# Editing a minibinder against a Chloroflexota nucleotidyltransferase domain

The target is a polymerase beta nucleotidyltransferase domain-containing protein from Chloroflexota, and the sequence here may be just one of its domains.

Target sequence: MSHHISPEQLARYRETHRKRREARARALAARREQAWAEARKAARLLKEEFGAQRVVLFGSLVREGGRFFDERSDIDLAVWGMGWRDLLRAWSRLNASPFTFAFDVMLIEDARPSLRERIEHEGVNL

Its binding site combines an aromatic and aliphatic helical surface (W84, L87, L88, W91) with a strand running from D104 to L107. Charged side chains lie among and around them, including D74, R85, D110 and R112.

The starting design is a 91-residue minibinder: MSKIDSLVEIIFEVYEPRLTGKAPGYSADYPPTKDMVRALEKAKKILPEEEADYIFEQLRKDKELSEAVANTDDPEEVKKAIRKFLEKLEQ

Predicted starting complex, target first:
């Protein structure tokens, strides 16, 4: 059972938590940078080998500087100029080495108008 | 279990993450491509590849099913909608 905490103990507790928050923020920032690198590699693969004309990164990696992108987040890509069968062929490549993130790839023709508009507004061409 | 019953369960997995709250980022506007691919792979274990491909190509495009799934959180209602979709394809 905790009783009174001295000013010194409270200061140490606060500093420990600050350091933990800062370390977690740095780890997540590094993870976001790695996710961007893999997204660019995936976009090159899709365009060069599977006929994609345009690849746009959207979702949590992009929104608000990637603030909500965490360890469980997918990399969300929208693609133009590919068919469903091309995506199925590409899927095994995106879920294998050297990729370490999970990709969720959507054909733009499958996006409803409101989502398509958000992708155009918020997304980043790769 | 019949083939159609098995397909209903396989296709249900496409929508289950939204219904159970495990994927709260999914919306009616954001189709679950990764779950669709996983379900398609399972379907190919019980159907010829061409038949599974056709069913899932139609699944992606079916507005009636998409609308039904968007308007309910009841797994049994979702399964009924999937069965109706599959029965429609047999015609």
């Amino acid at each position: 059972m905790s009783h009174h905490i001295s000013p010194e103990q409270l200061a140490r507790y606060r500093e420990t938590h600050r350091k933990r928050r800062e370390a977690r923020a740095r780890a997540l920032a590094a993870r976001r940078e790695q996710a961007w690198a893999e997204a660019r590699k995936a976009a090159r693969l899709l365009k060069e080998e599977f006929g994609a004309q345009r690849v746009v990164l959207f979702g949590s990696l992009v929104r608000e500087g990637g603030r909500f992108f965490d360890e469980r987040s997918d990399i969300d890509l929208a693609v133009w100029g590919m068919g469903w069968r091309d995506l199925l062929r590409a899927w095994s490549r995106l879920n294998a080495s050297p990729f370490t993130f999970a990709f969720d790839v959507m054909l733009i023709e499958d996006a409803r108008p409101s989502l398509r508009e958000r992708i155009e507004h918020e997304g980043v061409n790769l | 279990m019949s083939k159609i019953d098995s397909l209903v369960e396989i296709i249900f997995e496409v929508y289950e993450p939204r219904l159970t709250g495990k994927a709260p980022g999914y919306s009616a506007d954001y189709p679950p491509t990764k779950d669709m691919v996983r379900a398609l792979e399972k379907a190919k274990k019980i159907l010829p590849e061409e038949e599974a491909d056709y069913i899932f190509e139609q699944l992606r495009k079916d507005k009636e099913l998409s609308e039904a799934v968007a308007n309910t959180d009841d797994p049994e209602e979702v399964k009924k909608a999937i069965r109706k979709f599959l029965e429609k394809l047999e015609q």

The binder's loop at positions 28–30 meets target M106, R112 and S114. Its second helix lies against target W84, L88 and W91, with binder K34 pairing with target D74. From the third helix, E57 and R60 form salt bridges with target R85 and D110, respectively.

All structures and binding outcomes here are computed predictions, not measurements. Edits always refer to the binder, and each mutant is built on and compared with the current lead, the best design so far.

## 1. M36L/R60S/E67D

This mutant is expected to be a much weaker binder than the starting design. M36 in helix 2 and R60 in helix 3 both rest on target W84, and R60 also pairs with target D110; E67 in helix 4 has no steady partner. The mutant has no reliable modelled pose, so its new contacts are unknown. Changing both neighbours of the tryptophan together may be costly in this setting, but no single edit can be blamed.

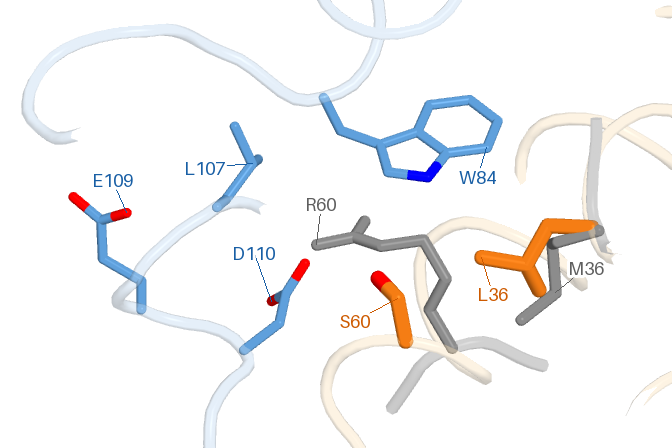
R60S and M36L near target W84, E109 and D110, with old side chains in gray, new ones in orange and target residues in blue. Throughout, dashed lines are the polar contacts of just the one model drawn; the text follows the consensus of the predictions, so the two can differ.

## 2. Y26F/D29E/K34D

Much weaker binding is predicted, and the mutant finds no dependable position on the target. In the lead's loop, Y26 only grazes target D104, while D29 lies against target R112 and hydrogen-bonds to S114. K34D puts a negative charge where lysine paired with target D74. Repulsion is a plausible cause, though the loop edits may contribute.

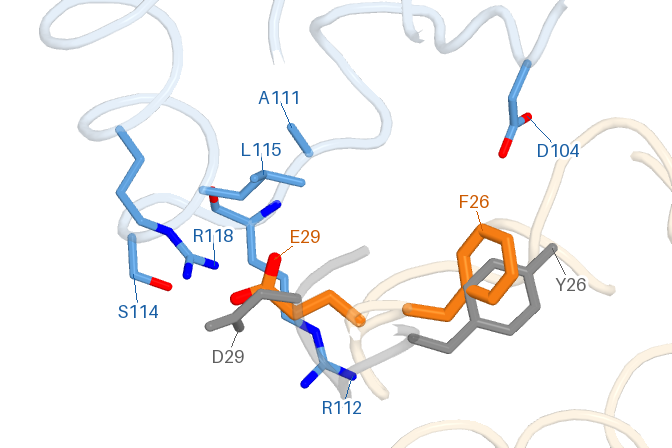
D29E and Y26F, laid onto the earlier design's pose, near target D104, R112 and S114.

## 3. P31I/K34R/M36L/D53L

The combination is expected to be a stronger binder. L53 in helix 3 packs against target R85, where aspartate made no steady contact; leucine suits the hydrocarbon stem of an arginine. R34 keeps the salt bridge to target D74 and the contact with W91, L36 still meets target W84, and loop position 31 stays out of contact.

Elsewhere, binder E50 pairs with target R85, E57 settles against target W84, and the T33 backbone hydrogen-bonds to target D104. Better seating of helix 3 may explain the gain. All four edits enter the current lead.

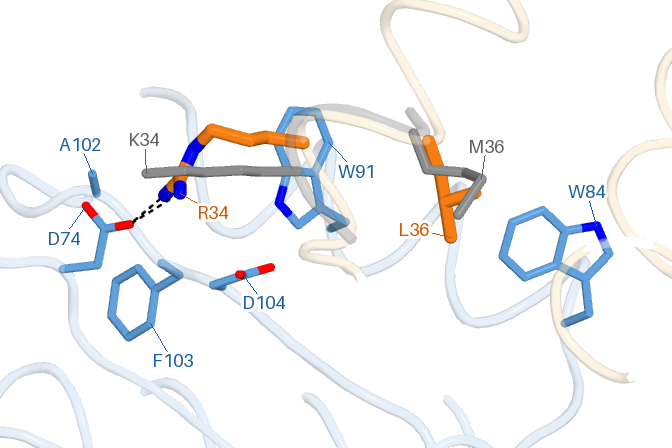
K34R and M36L near target D74, W84 and W91.

## 4. A28I/R34K/R60S

These edits are also expected to give a stronger binder, and they are carried forward. K34 makes the same contacts as arginine did, while I28 only brushes target R112, losing alanine's backbone hydrogen bond. S60 gives up arginine's salt bridges with target E109 and D110 and hydrogen-bonds to target W84.

Around it, binder L53 and F56 now pack against that tryptophan as L36 disengages, and K61 takes over the pairing with target D110. The smaller serine may let helix 3 fit around W84. R60S also appeared in mutant 1, so its effect seems to depend on the surrounding sequence.

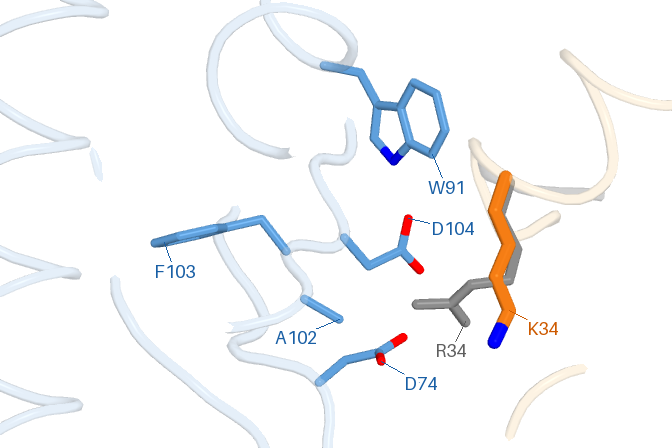
R34K near target D74, W91 and D104.

## 5. Y30N/F56Q/S60D

The prediction is a much weaker binder, with no trustworthy pose. In the lead, Y30 hydrogen-bonds to target D104 and packs against M106 and L115, while F56 and S60 meet target W84. The edits replace both aromatic rings with smaller polar groups and put an acid near target E109 and D110. Lost packing and charge repulsion could both matter.

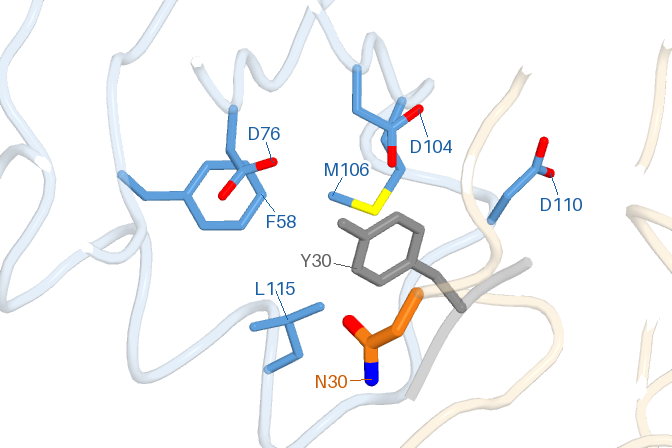
Y30N, laid onto the earlier design's pose, near target D104, M106 and L115.

## 6. D29T/L40M/S60W

This mutant is expected to bind far more weakly, and its placement is uncertain. The lead's D29 forms salt bridges with target R112 and R118, which neutral threonine cannot reproduce. Tryptophan at 60 may crowd the space where serine bonds to target W84. L40 in helix 2 makes only slight contact with target L88, so its replacement is harder to interpret.

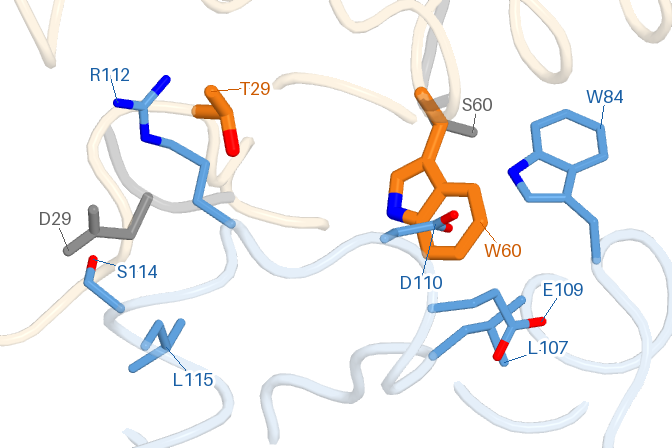
D29T and S60W, laid onto the earlier design's pose, near target W84, D110 and R112.

## 7. I28V/L53R/S66D

A much weaker binder is expected here, again without a reliable pose. I28 in the loop and S66 in helix 4 sit at the fringe of target R112, whereas L53 packs against target W84 and R85. Arginine at 53 would bring a positive charge beside R85, a likely but unproven source of trouble.

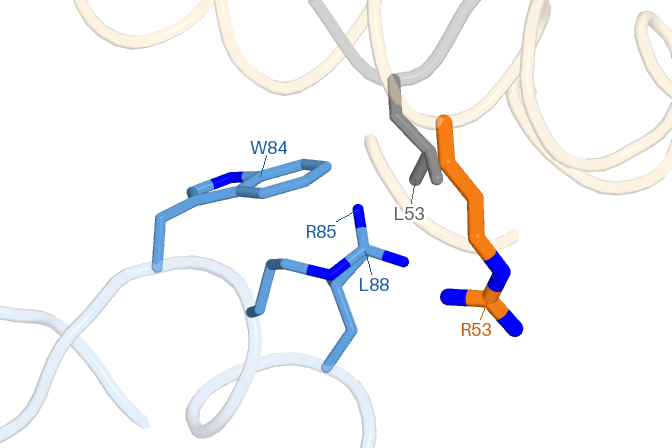
L53R near target W84, R85 and L88.

## 8. D29N/E57D/A70M

Although two of the edits are conservative, predicted binding falls sharply, and no convincing pose emerges. D29N keeps the side chain's shape but removes the charge that pairs with target R112 and R118. E57D keeps the charge but shortens the stem lying on target W84. A70M adds bulk in helix 4 near target R112. Their separate costs are unknown.

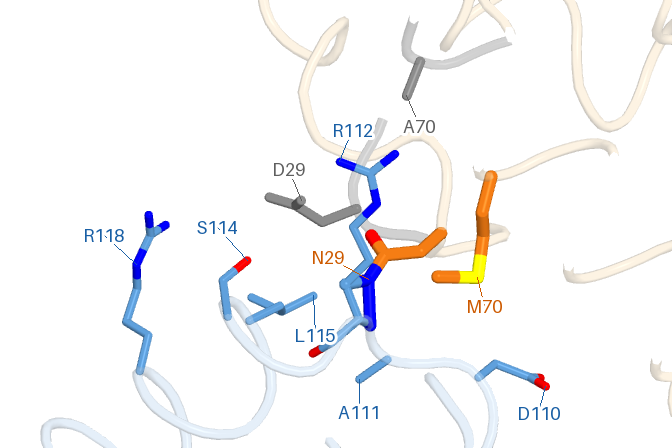
D29N and A70M near target R112, S114 and R118.

## 9. D29W/Y30F/E67A

The mutant is expected to be a much weaker binder. W29 packs against target R112, L115 and R118, but loses aspartate's salt bridges and the backbone hydrogen bond to R112. F30 still covers target M106 and L115 but lacks the hydroxyl that bonded to D104. A67 loses a faint contact with target R112, and binder K61 separates from target D110. The loop keeps its packing while shedding polar bonds, which suggests that packing alone is not enough here.

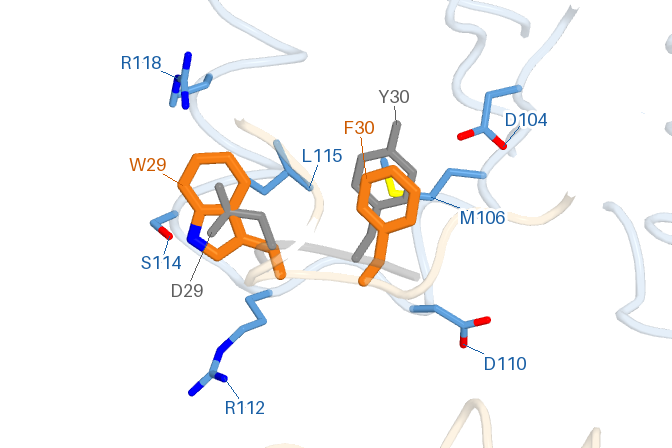
D29W and Y30F near target D104, M106, R112 and R118.

## 10. E50F/L53I/E57P

Binding is predicted to be far weaker, with no settled pose. All three edits fall in helix 3, where E50 pairs with target R85, L53 touches target W84 and R85, and E57 lies on W84. Phenylalanine removes the charge pair, isoleucine branches closer to the backbone, and proline tends to break helices. Together they may distort this face.

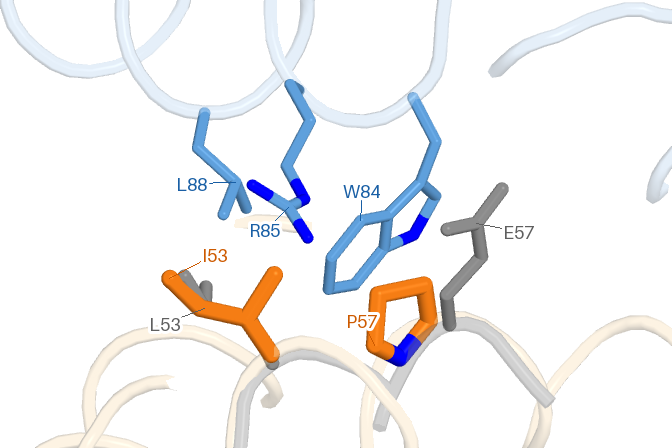
L53I and E57P, laid onto the earlier design's pose, near target W84, R85 and L88.

## 11. Y54R/N71K/K88R

This mutant is expected to be a stronger binder and becomes the current lead. The edited positions, in helices 3, 4 and 5, make no steady contact with the target before or after. Added positive charge or an effect on the binder's own fold might help, but the contacts do not explain the gain.

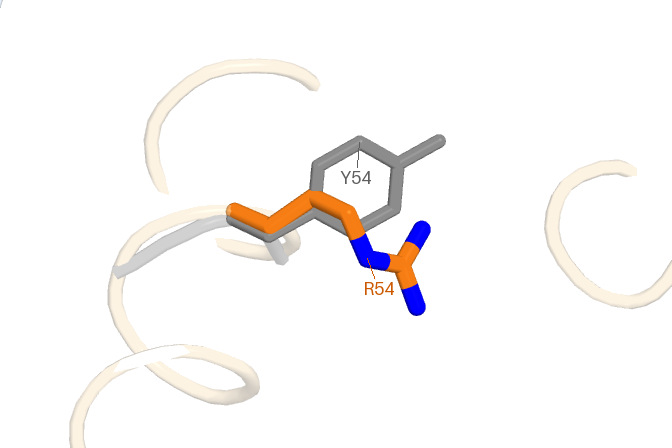
Y54R, with no target residue close enough to be drawn.

## 12. Y30D/F56W/E57V

These edits are expected to make a much weaker binder, one that cannot be placed with confidence. Y30D removes the ring lying on target M106 and L115 and puts an acid beside target D104. At target W84, F56W adds bulk, and E57V swaps a long, flexible side chain for a short, branched one. Either region could account for the loss.

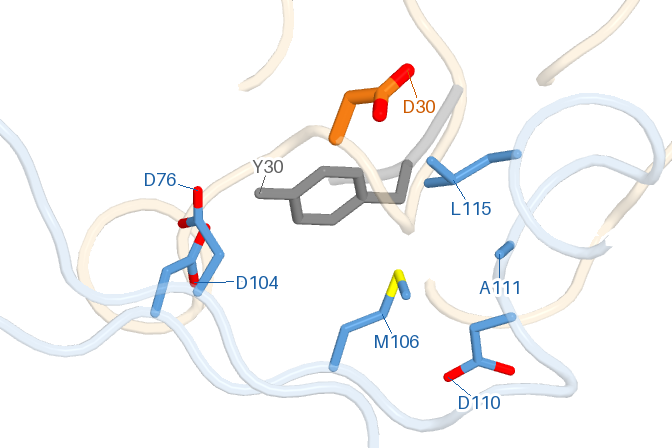
Y30D, laid onto the earlier design's pose, near target D104, M106 and L115.

## 13. E50D/F56Y/K61G/A70Q

Expected binding drops steeply. The shorter D50 no longer reaches target R85, and G61 cannot keep lysine's salt bridge to target D110. Y56 still packs on target W84, while Q70 and E57 gain contacts with target R112 and R85, respectively.

However, binder L53 leaves target R85, and the hydrogen bonds from S60 to target W84 and from D29 to target S114 disappear. The pattern suggests a loosened helix 3, which a flexible glycine could encourage.

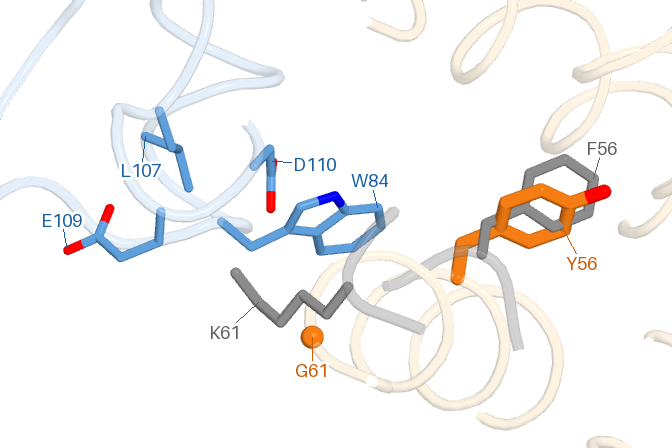
K61G and F56Y near target W84, E109 and D110.

## 14. Y30F/F56W/E57Y/A70V

This is predicted to be a far weaker binder, and its pose is unresolved. Y30F again removes the hydroxyl that bonds to target D104. Larger side chains at 56 and 57 may overcrowd target W84, and valine adds bulk where A70 skims target R112. Y30F and F56W have each now appeared in two unfavorable combinations, though never alone.

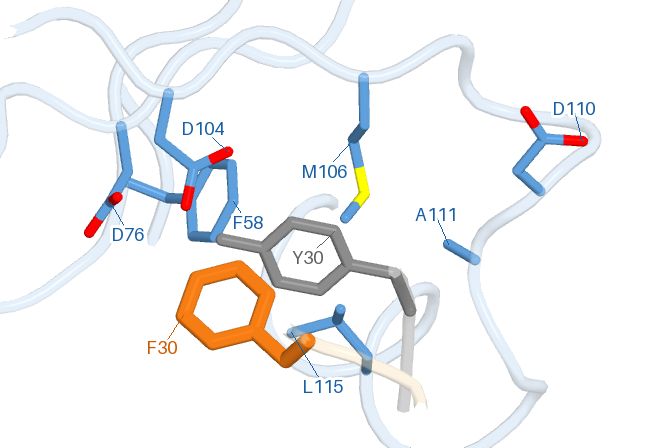
Y30F near target D104, M106 and L115.

## 15. L53N/F56L/S66R

The mutant is expected to bind about as well as the current lead, which stays in place. N53 hydrogen-bonds to target W84 and R85 and still packs on R85. L56 keeps the contact with W84, and R66 leans more fully on target R112.

Binder I28 and T33 gain packing on target R112 and L87, respectively. Meanwhile, K34 and E50 lose their salt bridges and D29 loses its bond to target S114. Gains and losses appear to cancel, so position 53 need not be hydrophobic, nor 56 aromatic.

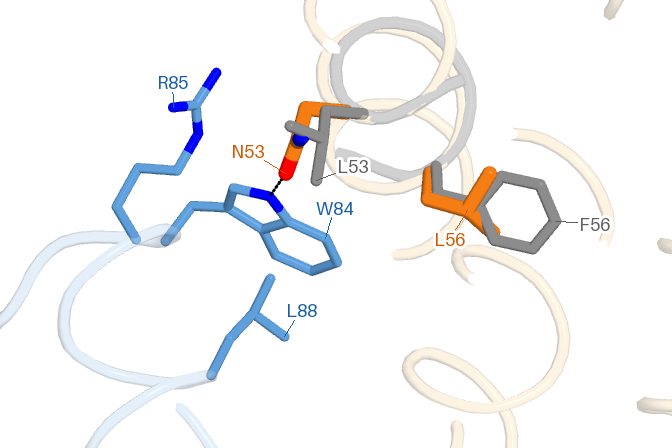
L53N and F56L near target W84, R85 and L88.

## 16. I11A/K45E/E67D

A stronger binder is expected, and this mutant becomes the current lead. Positions 11 and 45, in helices 1 and 2, remain out of contact. E67 by now forms a salt bridge with target R112, and D67 preserves it. Elsewhere, binder L40 gains packing on target L88, K61 on target W84, and E57 pairs with target R85. A subtle shift in seating may be responsible. All the edits of mutant 1 are now in the lead, a sign of how much context matters.

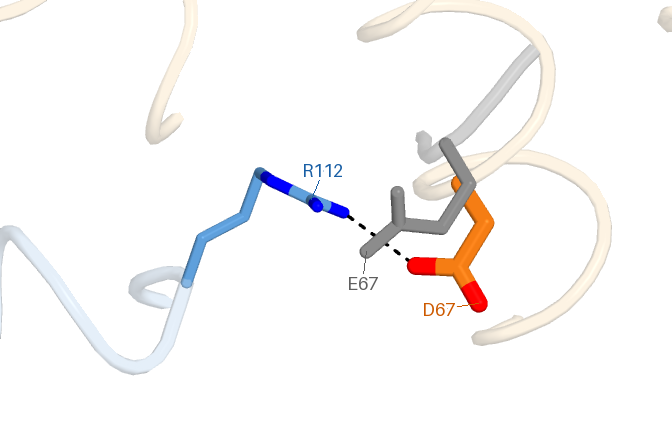
E67D beside target R112.

## 17. S6P/E13T/S27A

Predicted binding is essentially unchanged, so the current lead is retained. Positions 6 and 13 in helix 1 and position 27 in the loop have no steady target contact in either design. Binder Y26 gains packing and a hydrogen bond with target D76, but the added contact brings no clear benefit.

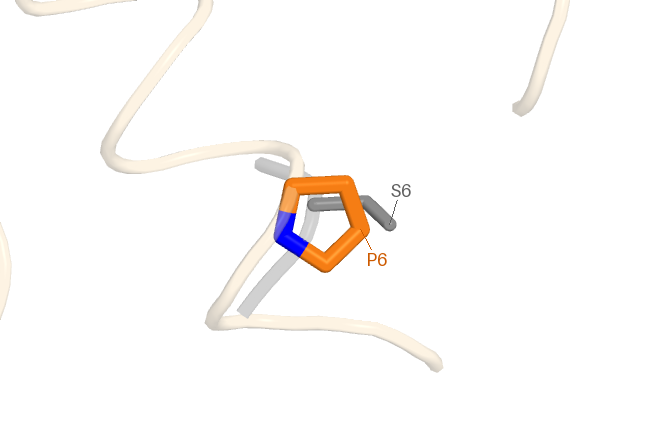
S6P, with no target residue close enough to be drawn.

## 18. L36F/L53Q/E57L/D67P

This mutant is expected to be a much weaker binder and has no credible pose. L57 and P67 cannot form the lead's salt bridges with target R85 and R112, and proline may disturb helix 4. F36 adds bulk at the edge of target W84, while Q53 replaces leucine's packing surface there with a longer, polar side chain. Since asparagine was tolerated at 53, polarity alone is an unlikely explanation.

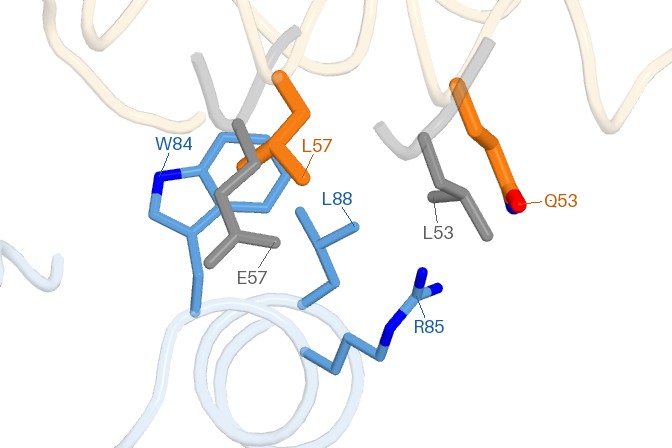
L53Q and E57L near target W84, R85 and L88.

## The final design and what the target asks for

The best design overall is mutant 16: MSKIDSLVEIAFEVYEPRLTGKAPGYSIDYIPTKDLVRALEKAKEILPEEEALRIFEQLSKDKELSDAVAKTDDPEEVKKAIRKFLERLEQ

It carries I11A/A28I/P31I/M36L/K45E/D53L/Y54R/R60S/E67D/N71K/K88R, with position 34 back to lysine. It is expected to be a much stronger binder than the starting design, and its interface is modelled with confidence.

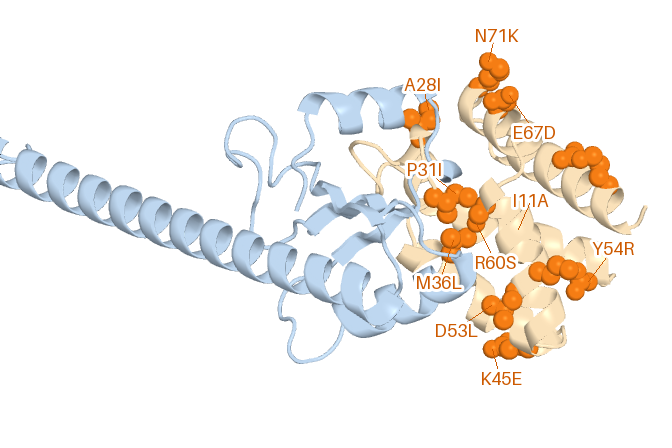
The final complex, with the target in pale blue, the binder in pale orange and side chains that differ from the start as orange spheres.

Because the edits came in groups, the preferences at individual positions are inferences. In the binder's loop, the predictions favor aspartate at 29, facing target R112 and S114, and tyrosine at 30, which packs on target M106 and L115 while bonding to D104. Every mutant that changed either is predicted to bind much more weakly.

Along helix 2, the favored design keeps T33 bonded to the target strand, a positive side chain at 34 near target D74, and V37 and L40 against target W91 and L88.

Helix 3 fits around target W84 and R85. Here the predictions favor leucine or asparagine at 53, phenylalanine or leucine at 56, and a small serine at 60. They also favor long charged side chains: E50 and E57 for target R85, and K61 for target D110. No mutant replacing E57 kept a reliable pose. In helix 4, an acid at 67 complements target R112, flanked by binder S66 and A70.

The predictions argue against acids facing target D74, D104 or D110, arginine at 53, tryptophan crowding target W84, and proline or glycine in the contacting helices.